# Mutations in an antibody Fv directed at a Myxococcales UPF0033 protein

The binder covered a largely helical face of the target, a UPF0033 domain-containing protein from a Myxococcales bacterium, together with neighbouring strand and loop residues. This surface mixed arginines and small polar residues with prolines, leucines and aromatic rings. All structures and binding effects described here were computational predictions, and none was measured experimentally.

Target sequence (possibly one domain of the protein): MDLRGEICPLTFVQIKLWLEEAPIGSTLEVLLDHEPATRQIPRSLSLFGQRFDGIEEIETGLWRLELTKVTPDPTELVP

Starting Fv: VH: QVQLQQWGAGLLKPSETLSLTCGVYGESLRGYFWSWVRQPPGKRLEWIGEIYYTGYPTYHPSLKSRVTISLDMSKNQFSLNLTSVTAADTAVYFCARLVPQPGDPEPPWGQGTLVTVSS VL: DIQMTQSPSFVSASVGDRVTITCRASQGVGYLLAWYQQKPGKAPKLVIYAVSNLQSGVPSRFSGSGSGTEFTLTISSLQPEDFATYYCQHSYDYISFGQGTKLEIK

Predicted complex (target, then binder):
């Protein structure tokens, strides 16, 4: 999933949409260039009960984030 | 049933390094963020930083140059080092799991350690 | 850096009163807003997470609401055990706490 050019909170909104359709056990690789998302996305994954598998800065200002869907029904947390 | 117990020296001189360790009992570090928070006497809570169980740390920008948070998966422990301390670093220091999860029991906190920096 | 400002800083109230505490952020924090209760000499205790979600084991008289930059914690009927200091906390970017609201018995 390529989220370059996206900013918070829209970065996690795209991930949440994927989580709603993905089977349990599915993994996702996300490309990010918005530095605050490297902190917001792992925290949001934890709030939705999903696994943050790691993050790596692959180039200056470009991150690769990995996650796994490990729980059903990730959409219960709504402000 | 998850308990956090913390230990380390509580009395430091200026320029020394604060070193605290938090042991996690009743659950693995795996799958969680583990945080250090401090509270100067009579003041607000201040987040120092966190580490994910894979070893990915994040620090508050005001402390980033002096702080290191580490974990030891084999001992189920995580630690705080804060270098070049001054009187402004006098506080009660807590380890905690701050980020809640759905259905999670109360996110655990350590008992707190008063760290005093004297002249 | 996101500044968190609580109001009021101090509340004097009686058992049975309805109390509302407001938290204001210097920019939007989305749903990454929590409320903590702290009693003297104790670690903070999570009350509300994600703006409005009641933490397990917290009495239903506690509720949270808000969006954008303005959030509230409400206690519908104050009990003796509710006298404490309350902090809002965001985790939108880094993590920061409000300055606290001390709730005392009248």
């Amino acid at each position: 999933m390529d989220l370059r050019g996206e900013i918070c909170p829209l970065t996690f909104v795209q991930i949440k949409l994927w989580l709603e359709e993905a089977p349990i056990g599915s993994t996702l690789e996300v490309l990010l260039d918005h530095e605050p998302a490297t902190r917001q996305i792992p925290r949001s994954l934890s709030l939705f009960g999903q696994r943050f598998d790691g993050i790596e800065e692959i180039e200056t200002g470009l991150w690769r984030l990995e996650l796994t869907k490990v729980t059903p029904d990730p959409t219960e947390l709504v402000p | 049933q998850v308990q956090l117990q913390q230990w380390g020296a509580g009395l430091l001189k200026p320029s020394e390094t604060l070193s605290l360790t938090c042991g996690v009992y009743g659950e693995s570090l795996r799958g969680y963020f583990w945080s250090w928070v401090r509270q100067p006497p009579g003041k607000r809570l201040e987040w120092i930083g966190e580490i994910y169980y894979t070893g990915y740390p994040t620090y508050h920008p005001s402390l980033k140059s002096r702080v290191t948070i580490s974990l030891d998966m084999s001992k189920n422990q995580f630690s705080l080092n804060l270098t070049s301390v001054t009187a402004a670093d006098t506080a009660v220091y807590f380890c905690a799991r701050l980020v809640p999860q759905p259905g999670d029991p109360e996110p655990p906190w350590g008992q707190g350690t008063l760290v005093t920096v004297s002249s | 850096d996101i500044q968190m400002t609580q109001s009021p800083s101090f509340v004097s109230a009686s058992v049975g009163d309805r109390v509302t505490i407001t938290c204001r952020a210097s920019q939007g924090v989305g749903y990454l807003l929590a409320w903590y209760q702290q009693k003297p000499g104790k670690a903070p205790k999570l009350v509300i997470y994600a703006v409005s979600n009641l933490q397990s084991g917290v009495p239903s008289r506690f509720s949270g609401s808000g969006s954008g930059t303005e959030f509230t914690l409400t206690i519908s009927s104050l009990q003796p055990e509710d006298f404490a200091t309350y902090y809002c906390q965001h985790s939108y970017d880094y993590i920061s706490f409000g300055q606290g609201t001390k709730l005392e018995i009248k």

The prefixes H: and L: mark the binder's heavy and light chains, and residues without a prefix belong to the target. Numbering is sequential along each chain and follows no antibody scheme. Each trial was made from, and compared with, the parent sequence, meaning the best design up to that point.

Trial 1. H:Y56→W + L:S52→D altered CDR-H2 and CDR-L2. The tyrosine had rested against F52 and I55, while the serine had no stable contact. Computed binding was about the same, and the parent sequence was retained. The tryptophan kept I55 but lost F52, and the aspartate found no steady partner. The larger ring apparently added no useful packing.

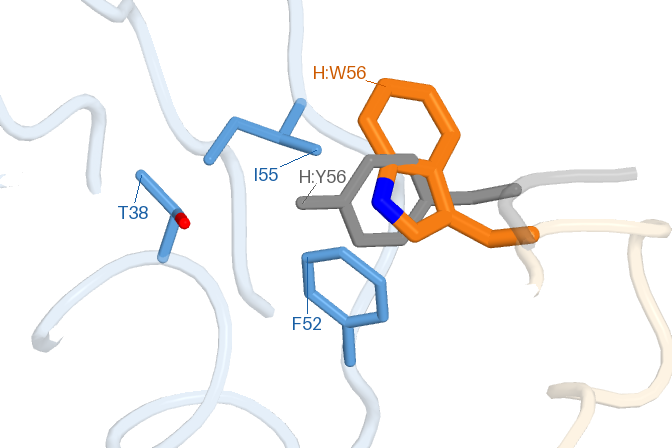
H:Y56→W is shown near T38, F52 and I55, with the old side chain gray, the new one orange and target residues blue. These views use one predicted model apiece and draw its polar contacts as dashes; the text follows the consensus of the predictions, so the two can differ.

Trial 2. L:S91→T + L:Y92→D changed adjacent CDR-L3 residues. The serine's backbone had hydrogen-bonded to R43; the tyrosine had packed against and hydrogen-bonded to both C8 and Q40. The modelled interaction hardly changed in strength, and neither mutation was kept. Threonine preserved the backbone bond, while aspartate held only a hydrogen bond to Q40. The tyrosine's packing may have been dispensable, or offset by new contacts from H:P102 and L:Y31.

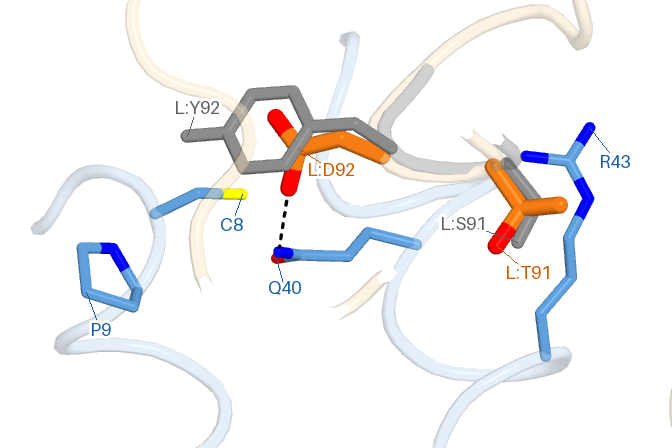
L:S91→T + L:Y92→D is shown with C8, P9, Q40 and R43.

Trial 3. L:D93→Q removed a CDR-L3 charge that had formed a salt bridge with R39, from a residue whose backbone bonded to R43. Computed binding stayed roughly level, so the aspartate remained. The pose shifted, with glutamine lying against P36 and its backbone bonding to R39 and R43. The salt bridge seemed replaceable, perhaps because exposed ion pairs gain little over interactions with water.

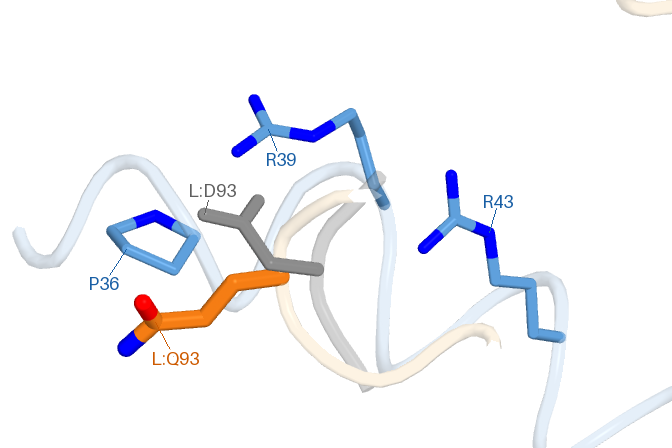
L:D93→Q is shown with P36, R39 and R43.

Trial 4. H:Q101→R replaced a CDR-H3 glutamine that had hydrogen-bonded to S46. The modelled interaction got stronger, and the variant became the parent sequence. The arginine only grazed S46, so its contacts did not explain the gain.

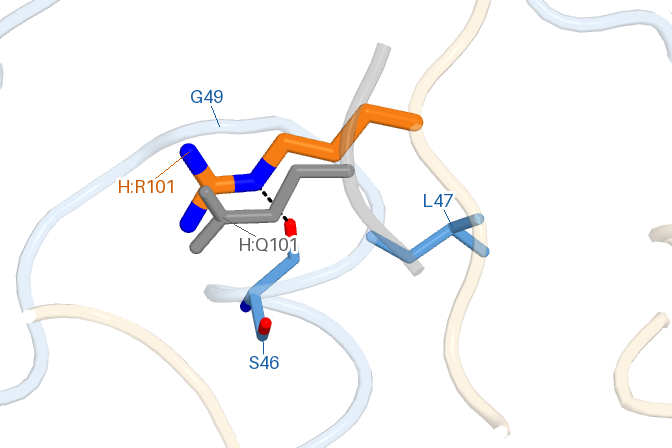
H:Q101→R is shown with S46, L47 and G49.

Trial 5. H:V99→T + H:P100→V modified the preceding CDR-H3 residues. The valine had only brushed R43 and S46, and the proline had sat against L47. Computed binding went up, and both mutations were carried forward. H:T99 remained marginal, but H:V100 kept the L47 packing and added a backbone hydrogen bond to S46. H:R101 gained a bond to the Q50 backbone, while L:Y92 lost C8. Replacing proline frees a backbone NH and relaxes the loop, which may have improved the fit, although neither mutation was tested alone.

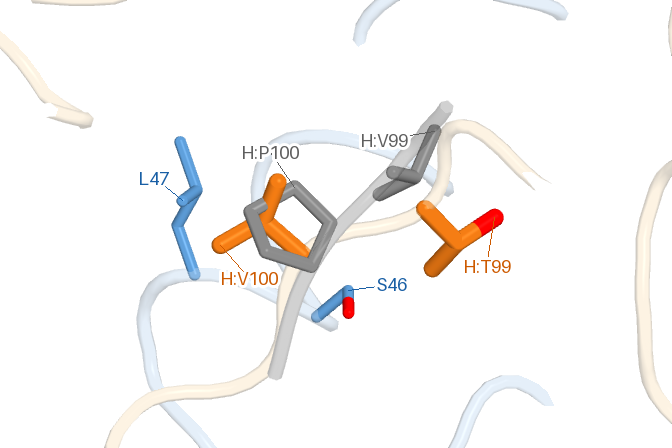
H:V99→T + H:P100→V is shown with S46 and L47, the old binder laid onto the new pose.

Trial 6. H:T58→N + L:G30→L changed a CDR-H2 threonine lying against R39 and a CDR-L1 glycine with no lasting contact. The modelled interaction became stronger, and this pair joined the parent sequence. Asparagine stayed against R39, and leucine reached P9. Elsewhere, H:Y52 regained a bond to the F52 backbone, H:Y56 packed against W63 and L:Y94 bonded to R39. Either the added nonpolar contact or the adjustment around CDR-H2 could have been responsible.

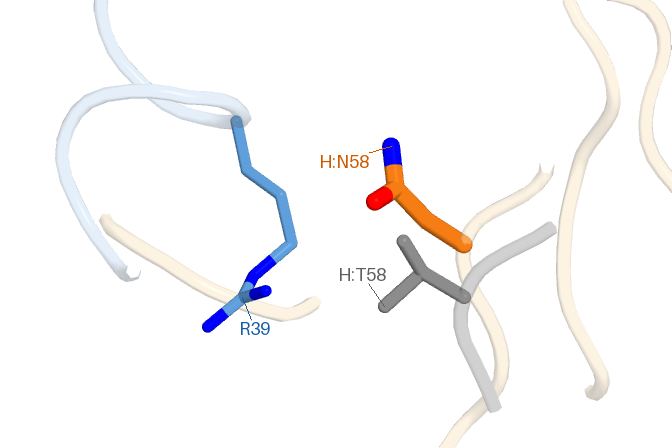
H:T58→N is shown beside R39.

Trial 7. H:E50→G + H:Y56→W altered CDR-H2, where the glutamate had formed a salt bridge with R43 and the tyrosine had packed against I55 and W63, also hydrogen-bonding to the latter. Computed binding went down sharply, and the variant was discarded. No reliable binding arrangement was predicted. Because tryptophan had been tolerated in trial 1, albeit in an earlier parent sequence, the likelier cause was removal of the counter-charge to R43.

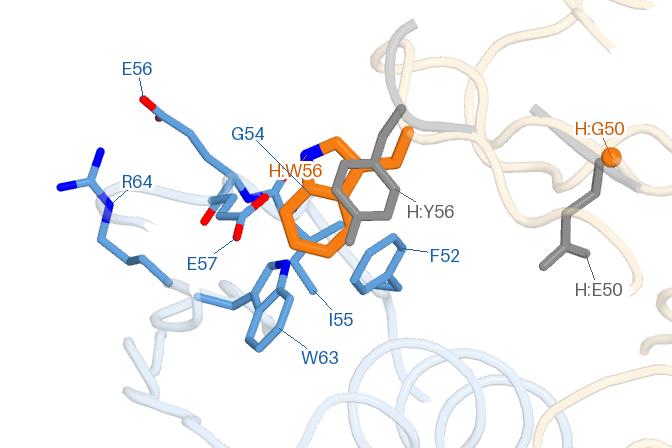
H:E50→G + H:Y56→W is shown laid onto the earlier design's pose, near F52, I55, E57 and W63.

Trial 8. H:F33→L replaced the CDR-H1 ring that had packed against P42 and F52. The modelled interaction got weaker, and phenylalanine was retained. Leucine scarcely reached P42 and lost F52. Hydrophobicity alone seemed insufficient, probably because a broad, flat ring was needed to span the proline and the aromatic side chain.

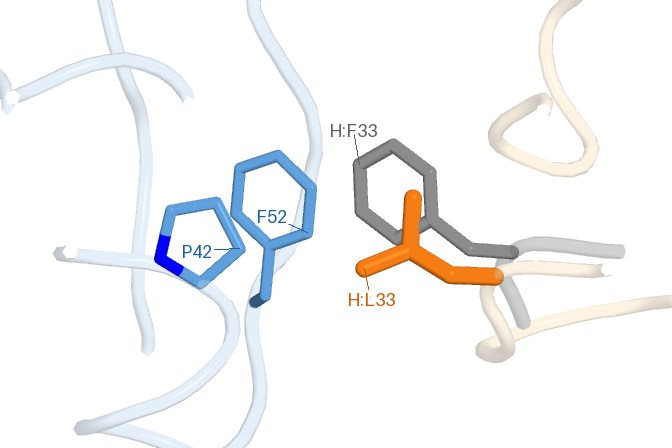
H:F33→L is shown with P42 and F52.

Trial 9. H:F33→I + L:D93→Y changed the same ring over P42 and F52, along with the aspartate that had contacted P36, R39 and R43. Computed binding went down, and the pair was dropped. Isoleucine made only slight contact with P42. Tyrosine gave up the salt bridge but packed against C8 and P36, with backbone bonds to both arginines. Trials 3 and 8 pointed to the missing phenylalanine as the more probable cause.

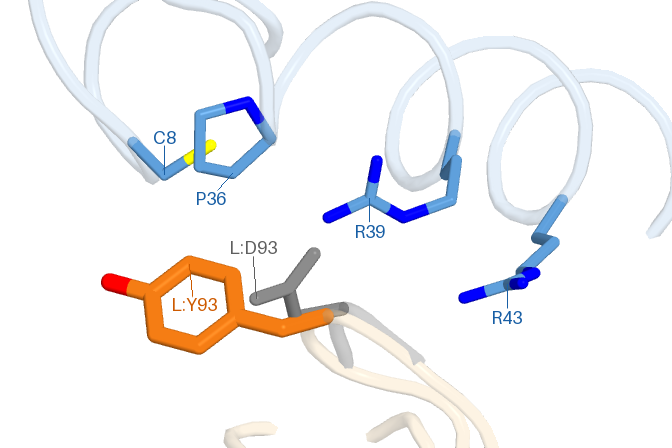
L:D93→Y is shown with C8, P36, R39 and R43.

Trial 10. H:N58→T + H:P102→R restored the original threonine beside R39 and replaced a CDR-H3 proline resting on L47. The modelled interaction became much weaker, and the parent sequence stood. Both new residues kept those contacts, and the arginine added a backbone bond with S46. However, H:V100 lost its own bond to S46, and H:Y56 lost W63. Reversing the earlier mutation, removing the proline's rigidity, or both may have unsettled the heavy-chain loops.

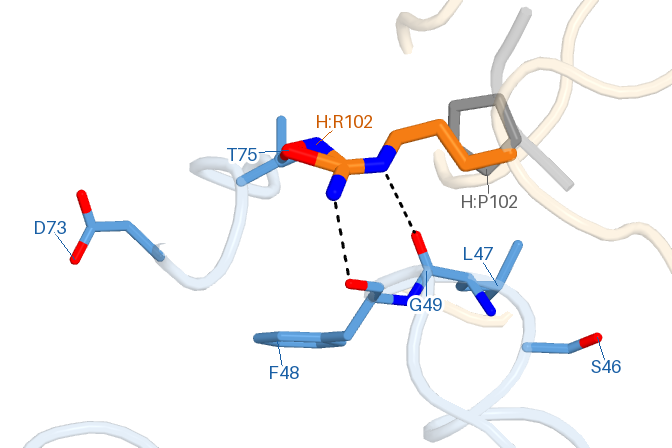
H:P102→R is shown near S46, L47, F48 and G49.

Trial 11. H:R101→V shortened and neutralized a residue that had only skimmed S46. Computed binding was essentially unchanged, and arginine stayed. Valine was equally peripheral. Positive charge therefore appeared unnecessary in this parent sequence, and the gain in trial 4 remained unexplained.

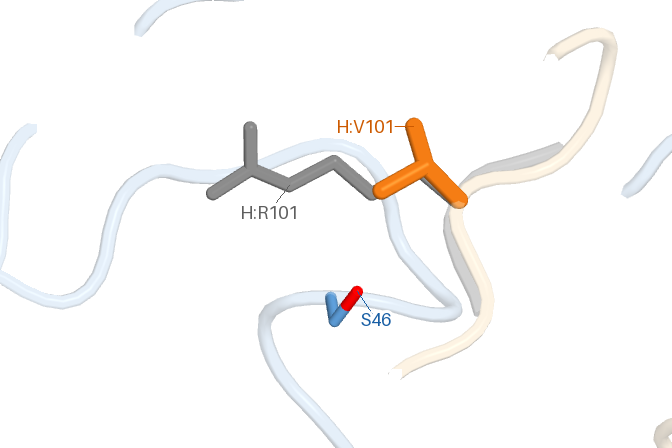
H:R101→V is shown beside S46.

Trial 12. H:Y56→N + L:Y92→L replaced tyrosines on both chains. The first had engaged I55 and W63, and the second had packed against Q40 and bonded to it through its backbone. Computed binding fell steeply, and neither mutation was adopted. Asparagine merely brushed I55, and leucine made only glancing contact with Q40 and R43. Earlier variants had tolerated loss of the L:Y92 ring and an aromatic exchange at H:Y56, so loss of the heavy-chain ring was the stronger suspect, though it was not isolated.

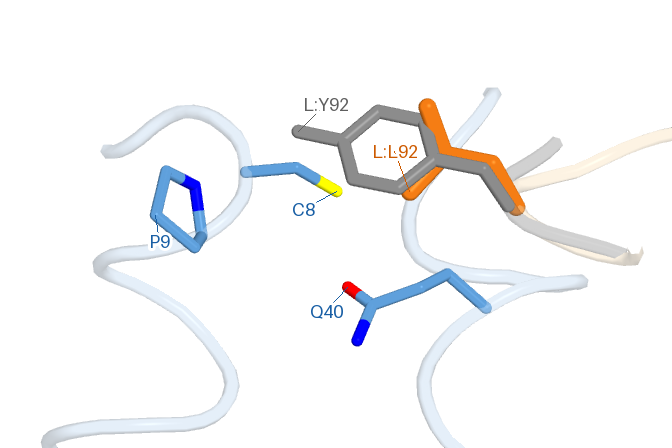
L:Y92→L is shown with C8, P9 and Q40.

Trial 13. L:L30→G reverted the CDR-L1 leucine that had lain against P9. The modelled interaction was about as strong as before, and the parent sequence kept leucine. Glycine made no consistent contact. The P9 packing thus seemed to contribute little, suggesting that H:T58→N had supplied most of the gain in trial 6.

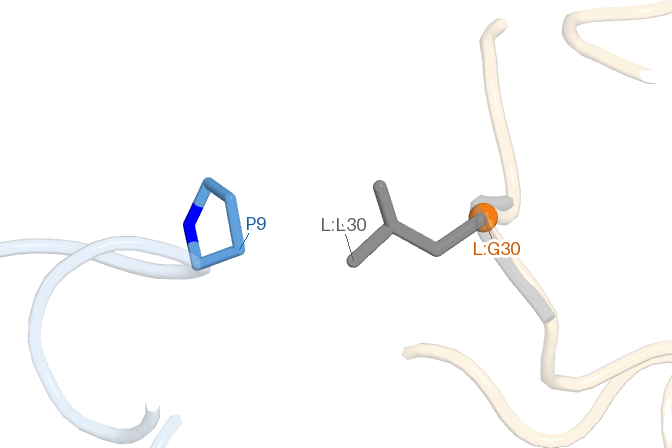
L:L30→G is shown beside P9.

Trial 14. L:D93→V put a nonpolar side chain in place of the aspartate that had packed against P36, paired with R39 and bonded to R43 through its backbone. Computed binding held steady, and the mutation was not carried forward. The valine backbone bonded to R39, while the L:Y94 backbone picked up R43. As in trial 3, main-chain bonds may have made the charge dispensable.

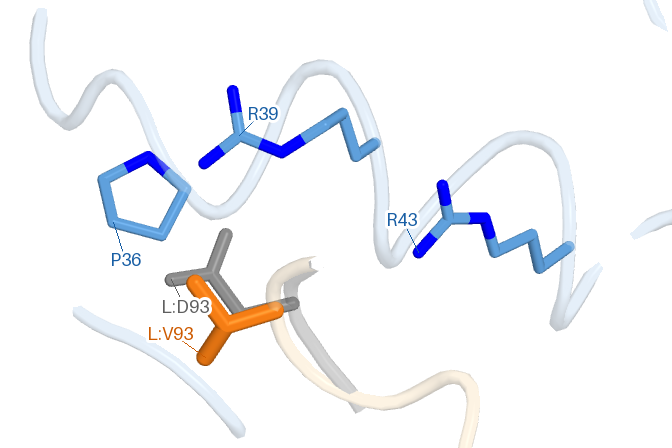
L:D93→V is shown with P36, R39 and R43.

Trial 15. L:L32→H changed a CDR-L1 leucine that had rested against Q40. The strength of the modelled interaction was little altered, leaving the parent sequence in place. Histidine contacted Q40, R43 and S44 and hydrogen-bonded to S44, but L:S91 lost its packing against R43. That loss, or the cost of burying a polar ring, may have cancelled the added contacts.

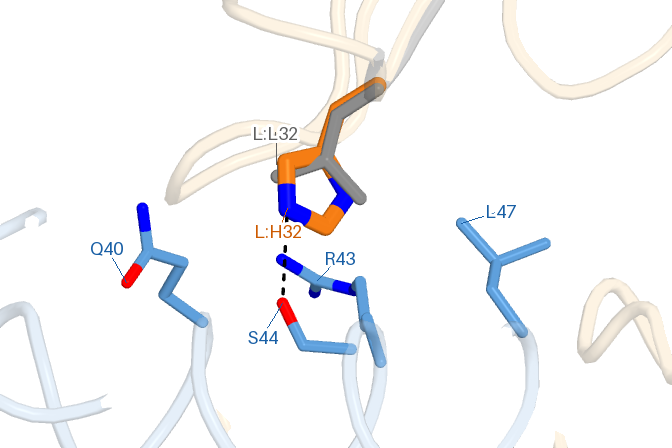
L:L32→H is shown with Q40, R43, S44 and L47.

Trial 16. H:F33→Q introduced a polar side chain where the ring had covered P42 and F52. Computed binding went down, and the variant was set aside. Glutamine made only faint contact with P42 and R43. H:Y52 gained contacts with T38, P42 and I55 but lost its bond to the F52 backbone. As with leucine and isoleucine, the missing aromatic surface was the likely reason.

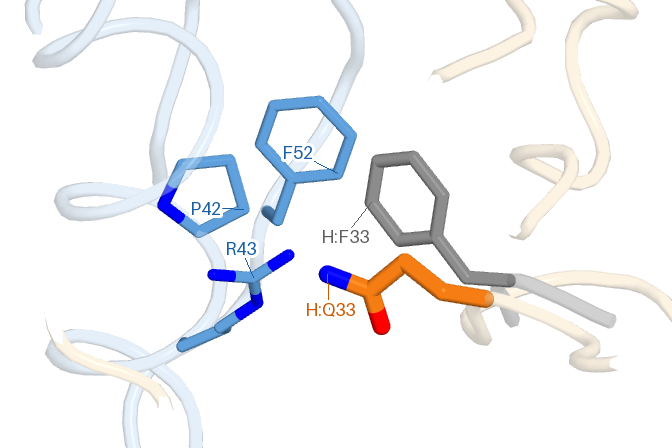
H:F33→Q is shown with P42, R43 and F52.

Trial 17. H:Y52→K + L:D93→Q replaced the aspartate paired with R39 and a CDR-H2 tyrosine that had packed against F52 and G54 and bonded to the F52 backbone. The modelled interaction got far weaker, and both mutations were rejected. The complex could not be modelled with confidence. Glutamine had been tolerated alone in trial 3, which implicated the lysine. It removed a ring from the target's strand and added positive charge facing an arginine-bearing surface.

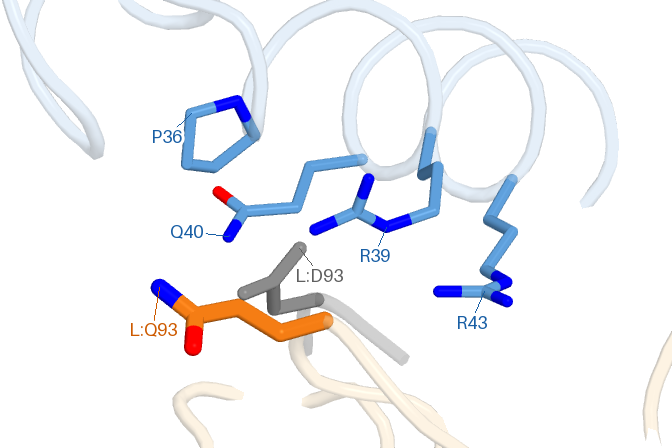
L:D93→Q is shown with P36, R39, Q40 and R43.

Trial 18. H:V100→H + L:S91→Y enlarged a residue in each third CDR. The valine had packed against L47 and bonded to S46 through its backbone, while the serine had made packing and backbone contacts with R43. Computed binding went down, and the parent sequence was unchanged. Tyrosine preserved the R43 contacts, and histidine kept the S46 bond but lost L47. That lost packing, or crowding by either ring, could have accounted for the decline.

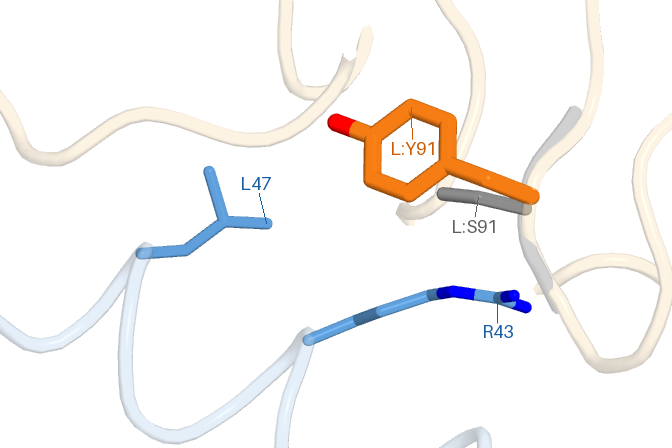
L:S91→Y is shown with R43 and L47.

The best design overall came from trial 6 and carried H:T58→N + H:V99→T + H:P100→V + H:Q101→R + L:G30→L. Its computed binding was far stronger than that of the starting Fv, and its interface was predicted with confidence.

Final Fv: VH: QVQLQQWGAGLLKPSETLSLTCGVYGESLRGYFWSWVRQPPGKRLEWIGEIYYTGYPNYHPSLKSRVTISLDMSKNQFSLNLTSVTAADTAVYFCARLTVRPGDPEPPWGQGTLVTVSS VL: DIQMTQSPSFVSASVGDRVTITCRASQGVLYLLAWYQQKPGKAPKLVIYAVSNLQSGVPSRFSGSGSGTEFTLTISSLQPEDFATYYCQHSYDYISFGQGTKLEIK

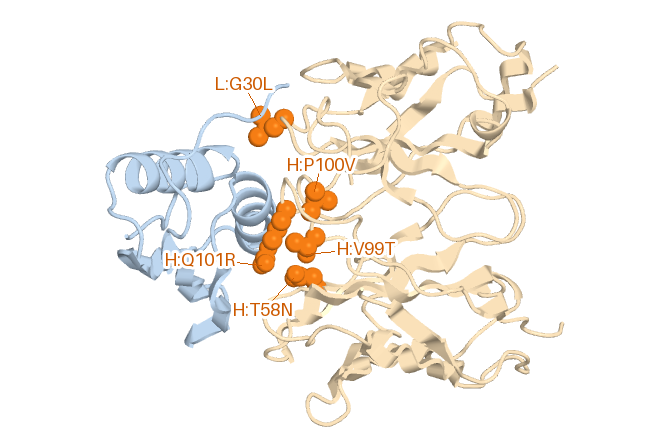
The final complex is shown with the target pale blue, the binder pale orange and side chains that differ from the start as orange spheres.

The predictions favored aromatic side chains over P42 and the adjoining strands: H:F33 against P42 and F52, H:Y52 along F52 and G54, and H:Y56 against I55 and W63. They also favored an acidic partner for R43 at H:E50 and asparagine at H:58 beside R39. Around S46 and L47, they favored a compact nonpolar residue with a free backbone NH at H:100, with H:P102 retained. Only the preference at H:F33 was shown directly by single mutations; the others were inferred from pairs.

The light chain lay along Q40, R43 and S44, with L:Y31 reaching L47, F48 and L77. The substitutions tested singly at L:30, L:32, L:93 and H:101 left computed binding about level, so neither extra peripheral contacts nor the R39 salt bridge appeared decisive. The changes to avoid, according to the predictions, were replacing the heavy-chain aromatic rings with aliphatic or polar residues, removing the glutamate facing R43, and enlarging H:100 and L:91 together.